# Side-chain replacements in a nanobody against a Complex 1 LYR domain protein

The target is a Complex 1 LYR protein domain-containing protein from Streptophytina.

Target sequence: MKPALQLYRRIIRVSRRLPEDAVNYYRQYAKENFVTFMDESDPDRILDLIKRGVDHTKWVLRKYEIDGQAAADLEGFLGANVANS

Starting nanobody, numbered sequentially along the chain: QVQLQESGGGLVQAGGSLRLSCAVSGSSVSDDDMGWYRQAPGKQREFVASIETDGGTYYRDSVKGRFTISRDNAKNTVYLQMNSLKPEDTAVYYCNALLVDDTGGLGLEEYWGQGTQVTVSS

Predicted starting complex, target first:
Amino acid sequence: MKPALQLYRRIIRVSRRLPEDAVNYYRQYAKENFVTFMDESDPDRILDLIKRGVDHTKWVLRKYEIDGQAAADLEGFLGANVANS
Amino acid sequence: QVQLQESGGGLVQAGGSLRLSCAVSGSSVSDDDMGWYRQAPGKQREFVASIETDGGTYYRDSVKGRFTISRDNAKNTVYLQMNSLKPEDTAVYYCNALLVDDTGGLGLEEYWGQGTQVTVSS
């Protein structure tokens, strides 16, 4: 549960770099998806949710041509959570 | 109540410099993700720079190398040093604070200043 909330917060931070008309959409998307999984306790399912969330966010960053530093930060977050699982 | 007050805007010649300040009350800048945005008339507000709680800084590509965001925790103030200014930097500049709830909720508190005008003449 804590890693999924950490991913949500990272997505919120990254969304600040999106165009204004996209920010509210992606923040609402993140909230709805991570609220649904707040009760998940299975470590393997939590890790899968984190991986899928990171992959989706990287796709969004590429769509809006945001530089690779944000994507690299997300990969570092994912790697830390794989190591701790 | 978190309040943000920008200052330091004005009229400057192309190639010149300005330093914007954002004084914060009701929260500590060391606990918040702080940022600067700008909006030219008829345009979307756009990201300029941010400084996160861990000290990480991020910049819009068009300002990298010219603008520097920093903070002074003792004065509870965030700065944007703007060098080599160009006419396309003309905009209202807004300070922004993002408070993300640490307690396991999805609380998101975002605060904006009133803005300060920067005008760069050729």

All structures and effects on binding described here are computational predictions, not measurements.

## Val100→Leu

Val100, in the binder's CDR3, rests against target Arg9. Replacing it with leucine is predicted to favor binding, and this variant becomes the working design.

Leu100 keeps the Arg9 contact and also reaches target Ile12. The longer side chain probably helps by covering more of the nonpolar surface formed by Ile12 and the stem of Arg9, although contacts also shift elsewhere.

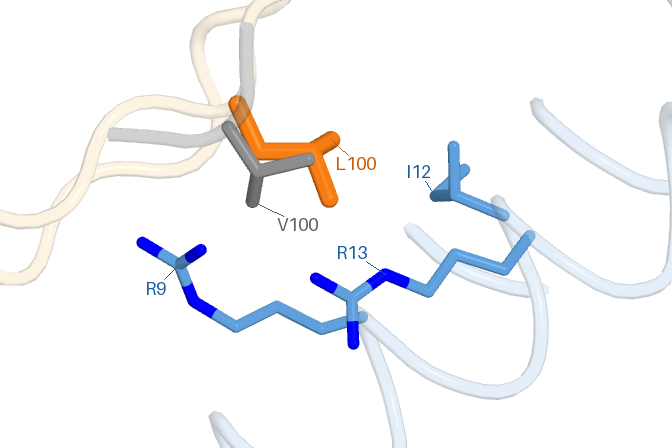
Val100→Leu, with the old side chain in gray, the new one in orange and target Arg9, Ile12 and Arg13 in blue. Throughout, dashed lines are the polar contacts of just the one model drawn; some don't hold up in repeat predictions, and the text doesn't count them.

## Asp33→Val + Thr53→Asn

Asp33 in CDR1 lies against target Arg13, forms a salt bridge with it and makes a backbone hydrogen bond to target Arg16. Thr53 in CDR2 also hydrogen-bonds to Arg13. For this pair, predicted binding is far lower, and the working design stands.

No reliable bound arrangement emerges. Losing the negative charge beside Arg13 is a plausible cause, but the two replacements cannot be separated.

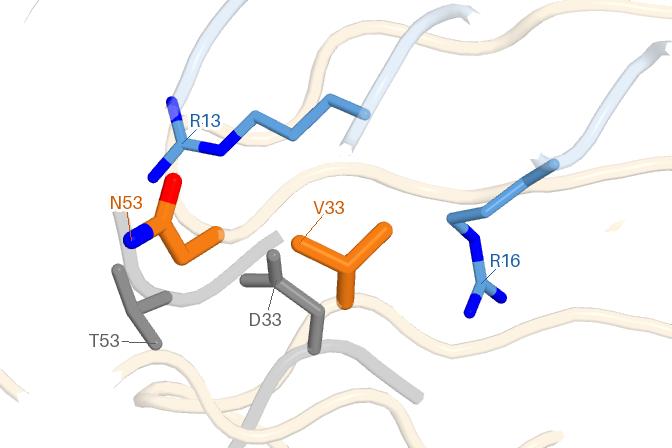
Asp33→Val + Thr53→Asn, with target Arg13 and Arg16.

## Leu98→Tyr

Leu98 in CDR3 sits against target Ile12 and Arg16. Carrying tyrosine here, the modelled complex appears much less stable than the working design, so leucine stays.

The variant cannot be placed on the target with confidence. A rigid ring with a polar tip may fit poorly into a space suited to leucine.

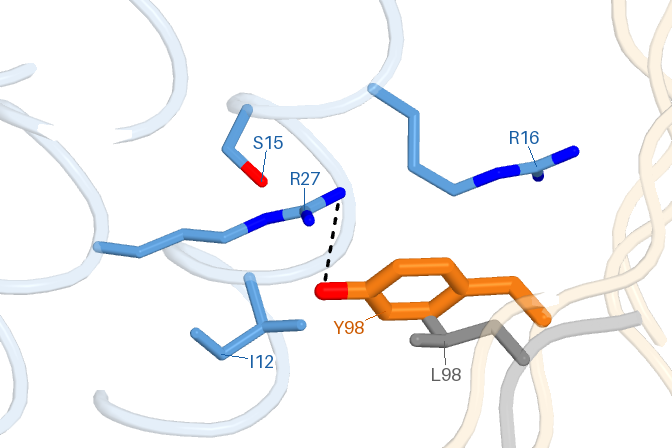
Leu98→Tyr, with target Ile12, Ser15, Arg16 and Arg27.

## Asp101→Ser + Glu110→Asp

In CDR3, Asp101 makes a backbone hydrogen bond to target Arg9, and Glu110 forms a salt bridge with target Arg27. The doubly replaced design is predicted to underperform the working design and is set aside.

Asp110 preserves the salt bridge, whereas Ser101 only grazes Arg9. Binder Arg45 trades its salt bridge with target Glu20 for a backbone hydrogen bond, and binder Tyr58 loses target Gln69 and Asp73. The looser hold on Arg9 may matter, though this design isolates neither replacement.

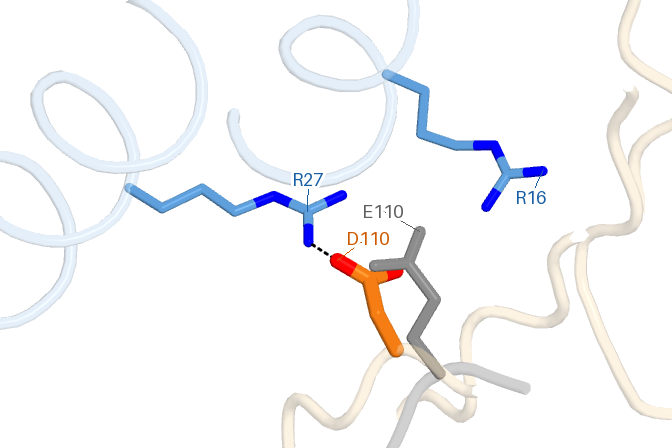
Glu110→Asp, with target Arg16 and Arg27.

## Asp102→Leu

Asp102 in CDR3 has only marginal contact with target Arg9. The leucine variant's predicted affinity increases, and the replacement is carried forward.

Leu102 lies against target Met1, Tyr8 and Arg9, while binder Phe47 gains contact with target Arg16 and binder Leu108 with target Arg27. The likely benefit is that a little-used carboxylate gives way to a side chain that buries nonpolar surface.

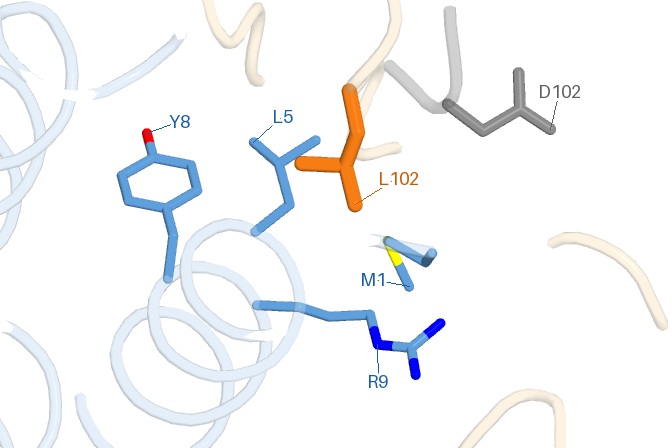
Asp102→Leu, with the old binder laid onto the new pose beside target Met1, Leu5, Tyr8 and Arg9.

## Glu52→Tyr

Glu52 in CDR2 runs alongside target Arg13 and pairs with its charge. Tyrosine at this position is predicted to disfavor binding strongly and is not adopted.

The prediction settles on no dependable complex. Tyrosine removes a charge and adds bulk, either of which could disturb the binder residues gathered around Arg13.

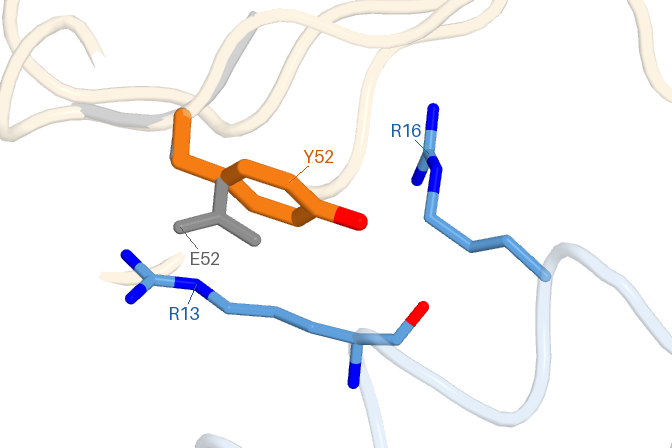
Glu52→Tyr, with the variant laid onto the earlier design's pose beside target Arg13 and Arg16.

## Ser50→Asp

Ser50 in CDR2 scarcely reaches target Arg16. With aspartate in its place, computed binding holds about steady, and the working design keeps serine.

Asp50 forms a salt bridge with Arg16, and binder Leu98 gains contact with target Ile12. The cost of stripping water from the carboxylate may cancel what the new ion pair provides.

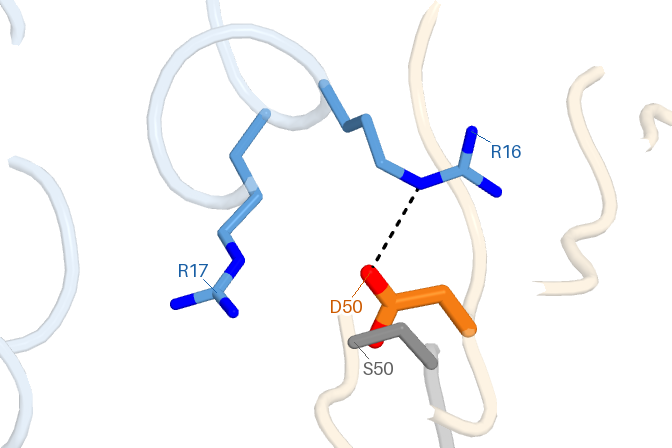
Ser50→Asp, with target Arg16 and Arg17.

## Asp33→Leu + Leu98→Met

Binder Asp33 contacts target Arg13 through packing and a salt bridge, while binder Leu98 leans on target Arg16. With both replaced, the modelled complex appears far less stable than the working design, and neither change is kept.

The binding geometry is too uncertain to assign new contacts. Both designs that make position 33 nonpolar fare very poorly, which suggests that its charge matters, but each carries a second replacement.

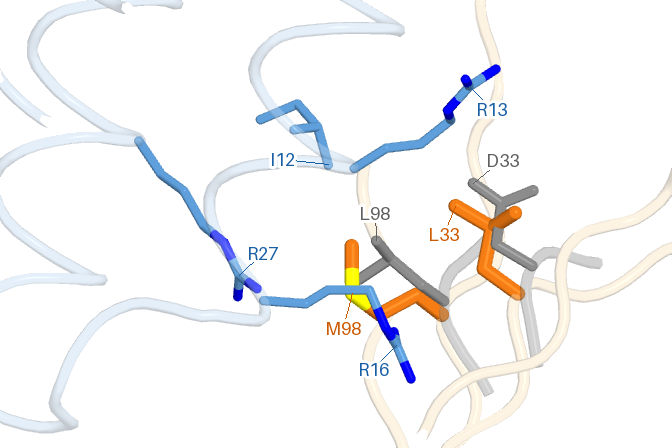
Asp33→Leu + Leu98→Met, with target Ile12, Arg13, Arg16 and Arg27.

## Glu52→Gln + Asn96→His

Binder Glu52 forms a salt bridge with target Arg13, and Asn96 in CDR3 hydrogen-bonds to target Arg16. In the prediction, this pair of replacements falls short of the working design and is dropped.

Gln52 still lies against Arg13 but offers a hydrogen bond in place of the salt bridge. His96 retains a hydrogen bond to Arg16, while binder Phe47 loses contact with that arginine. Either the missing charge or the bulkier histidine could be responsible.

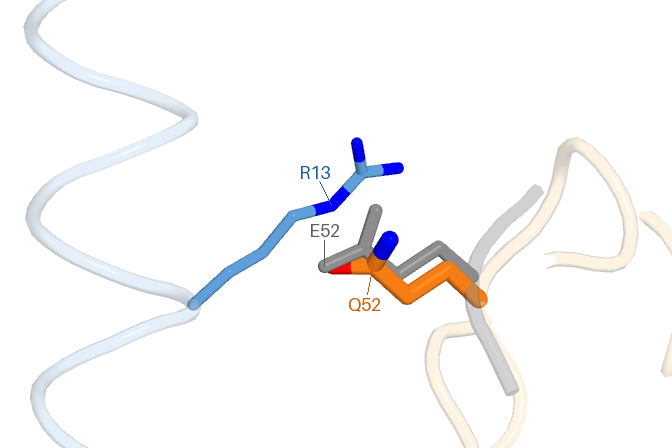
Glu52→Gln, with target Arg13.

## Glu52→Asp + Leu108→Ile

Here Glu52, the binder's partner for target Arg13, is shortened by one carbon. Leu108 in CDR3, which touches target Ile12 and Arg27, is exchanged for its isomer. The variant's expected affinity rises, and both replacements enter the working design.

Asp52 keeps the packing and salt bridge with Arg13, and Ile108 touches the same two residues as leucine. The contacts therefore do not explain the gain, and neither replacement can be credited alone.

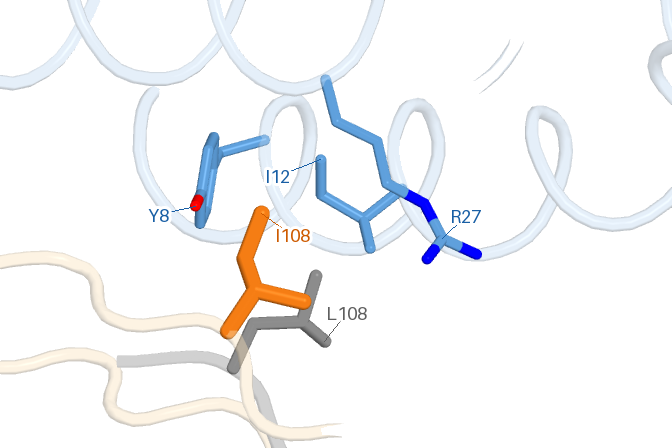
Leu108→Ile, with target Tyr8, Ile12 and Arg27.

## Gly35→Asp

Gly35 in CDR1 makes only glancing contact with target Arg16. Introducing aspartate is computed to disfavor binding heavily, so glycine remains.

Asp35 does press against Arg16 and form a salt bridge, and new hydrogen bonds reach target Arg9 and Lys31. However, binder framework residues Gln44, Arg45 and Phe47 lose interactions with target Asp21, Glu20 and Arg16, respectively. Adding a side chain where there was none probably shifts the way the framework meets the target.

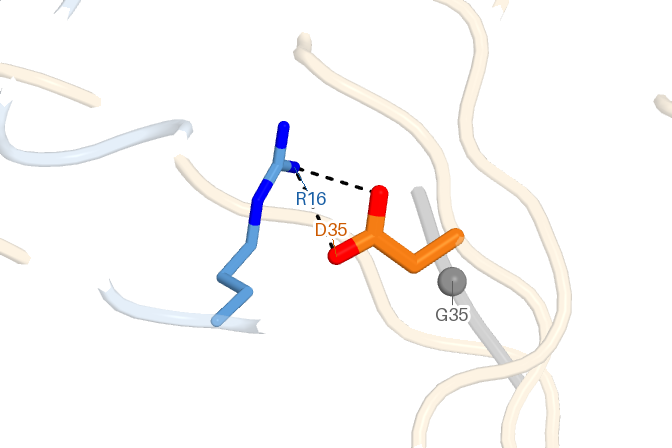
Gly35→Asp, with target Arg16.

## Leu102→Ile

In the working design, binder Leu102 covers target Tyr8 and Arg9. For the isoleucine variant, predicted binding is lower, and leucine is retained.

Ile102 contacts target Met1 instead. Binder Leu106 loses target Val35, although binder Tyr58 gains target Arg17. Since the two isomers are similarly hydrophobic, shape is the likely cause: branching nearer the backbone may steer the side chain away from Tyr8 and Arg9.

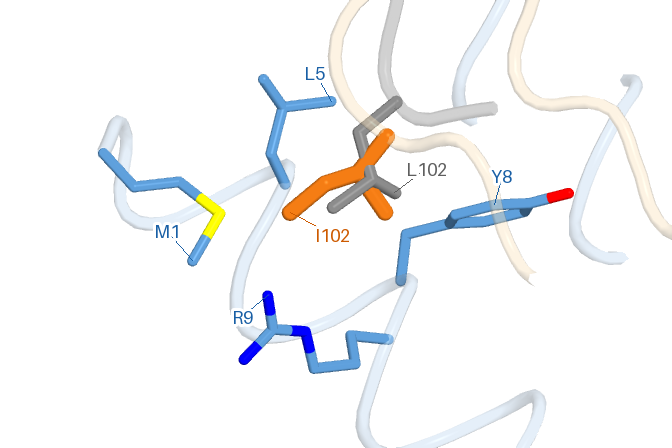
Leu102→Ile, with target Met1, Leu5, Tyr8 and Arg9.

## Thr103→Asp + Ile108→Asp

In CDR3, Thr103 just brushes target Met38, while Ile108 rests on target Ile12 and Arg27. With two aspartates here, the predicted complex appears much less stable than the working design, which stays unchanged.

Asp103 finds no lasting partner, and Asp108 exchanges the earlier packing for a hydrogen bond to target Tyr8. Binder Leu102 and Leu106 both stop packing against Tyr8. Disruption of this nonpolar cluster plausibly outweighs the gains, which include a salt bridge from binder Asp101 to target Arg9, though either replacement may contribute.

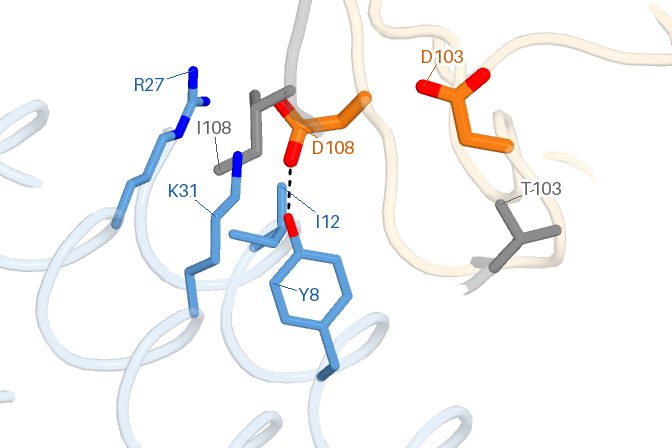
Thr103→Asp + Ile108→Asp, with target Tyr8, Ile12, Arg27 and Lys31.

## Leu98→Phe

Binder Leu98 lies against target Arg16 in the working design. The phenylalanine variant is predicted to underperform that design and is not carried forward.

Phe98 reaches target Ile12, Arg16 and Arg27, and further contacts appear elsewhere, so the contacts alone do not account for the decline. Taken with the tyrosine result, it suggests that an aromatic ring fits this site less comfortably than leucine, even without a hydroxyl.

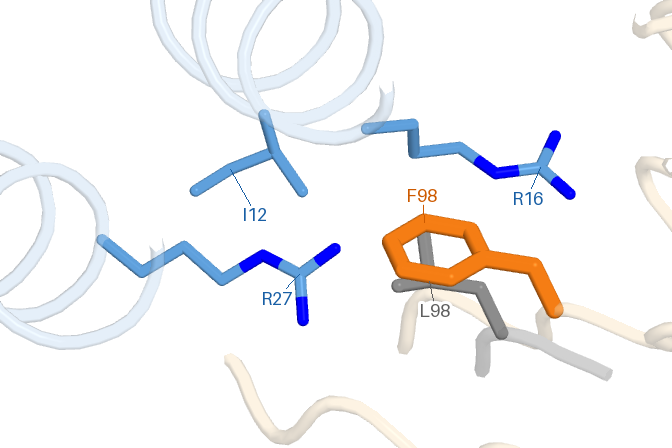
Leu98→Phe, with target Ile12, Arg16 and Arg27.

## Tyr58→Leu + Gly105→Gln

Tyr58 in CDR2 has no consistent target contact in the working design, and Gly105 in CDR3 only skims target Lys31. The double variant's predicted affinity is roughly maintained, and the pair is not adopted.

Leu58 settles against target Arg17, Gln105 hardly engages target Lys31 and Val35, and binder Asp33 and Tyr37 gain hydrogen bonds to target Arg16. Both replaced positions may be peripheral, though opposing effects could also cancel.

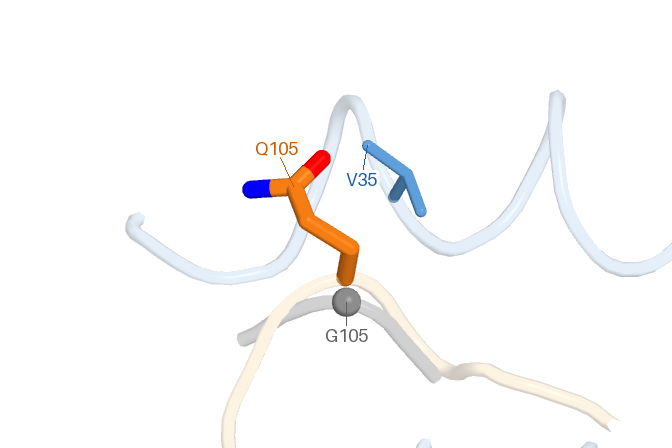
Gly105→Gln, with target Val35.

## Asp52→Trp + Leu100→Val

Binder Asp52 holds a salt bridge to target Arg13, and binder Leu100 spans target Arg9 and Ile12. Together, tryptophan at 52 and the return to valine at 100 are predicted to disfavor binding, so neither is kept.

Trp52 lies against target Arg13 and Val14 without the salt bridge, and Val100 touches target Tyr8, Arg9 and Ile12. Every design that removes the charge at 52 does worse, but valine also trails leucine in the earlier comparison at 100, so both may contribute.

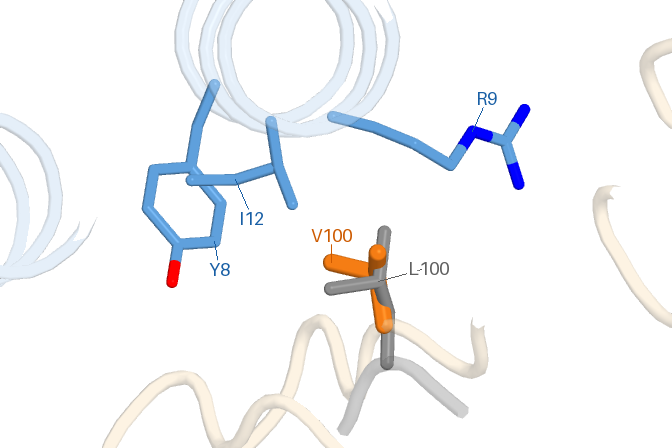
Leu100→Val, with target Tyr8, Arg9 and Ile12.

## Glu110→Asp

Binder Glu110, which pairs with target Arg27, is now shortened on its own. Computed binding is essentially steady, and the working design keeps glutamate.

Asp110 maintains the salt bridge, so either length of acid seems adequate. Added hydrogen bonds to target Arg16 and contact between binder Ile108 and target Tyr8 bring no clear benefit. This points to Asp101→Ser as the likelier liability in the earlier pair, although the working design has since changed.

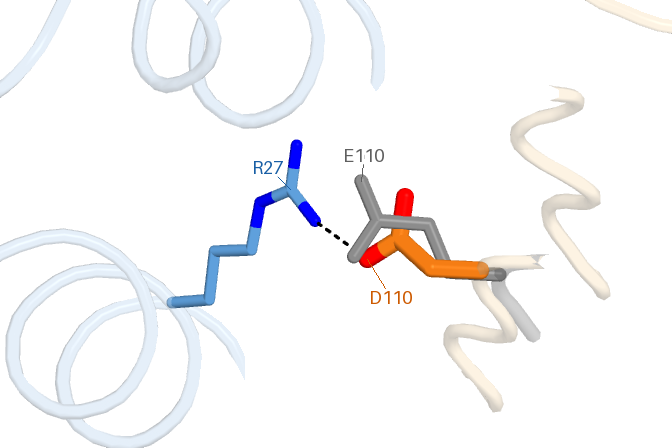
Glu110→Asp, with target Arg27.

## The resulting design and what the predictions favor

The best design overall carries Glu52→Asp + Val100→Leu + Asp102→Leu + Leu108→Ile. It is predicted to bind far better than the starting nanobody, with moderate confidence in the modelled interface.

Final sequence: QVQLQESGGGLVQAGGSLRLSCAVSGSSVSDDDMGWYRQAPGKQREFVASIDTDGGTYYRDSVKGRFTISRDNAKNTVYLQMNSLKPEDTAVYYCNALLLDLTGGLGIEEYWGQGTQVTVSS

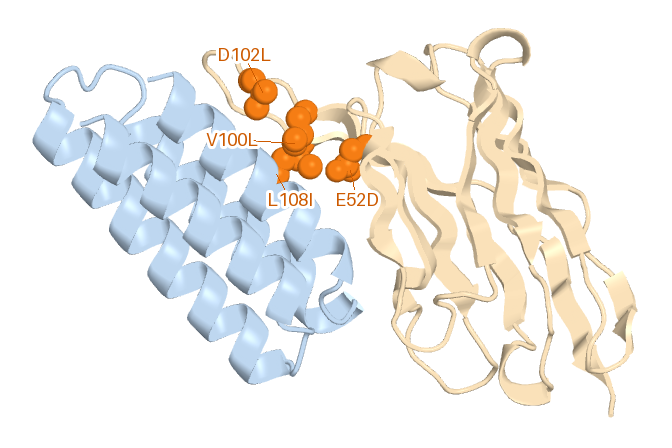
The whole final complex, with the target in pale blue, the binder in pale orange and the side chains that differ from the start as orange spheres.

The predictions favor a binder that meets this arginine-rich target with well-placed acids. Binder Asp33, Asp52 and Asp54 form salt bridges with target Arg13, supported by a hydrogen bond from Thr53, and either acid serves at binder position 110 opposite target Arg27. Binder Asn96 hydrogen-bonds to target Arg16. In the framework, Gln44 and Arg45 engage target Glu20 and Asp21, Phe47 covers target Arg16 and Arg17, and Lys64 pairs with target Asp67, though none of these framework positions is varied.

In CDR3, the predictions favor aliphatic side chains of particular shapes: leucine at 98, 100 and 102, and isoleucine at 108, whose advantage is seen only together with Asp52. With the unchanged Leu106, these cover target Tyr8, Ile12, Phe34, Val35, Met38 and the nearby arginines.

The predictions argue against removing the charge at binder position 33 or 52, placing aromatic rings at 98, or using isoleucine at 102. Serine at 101 and aspartate at 108 are also suspect, though each is tested only in a pair. Extra acids facing target Arg16 bring no predicted reward even when they form a salt bridge: aspartate is neutral at 50 and strongly disfavored at 35, where glycine is preferred.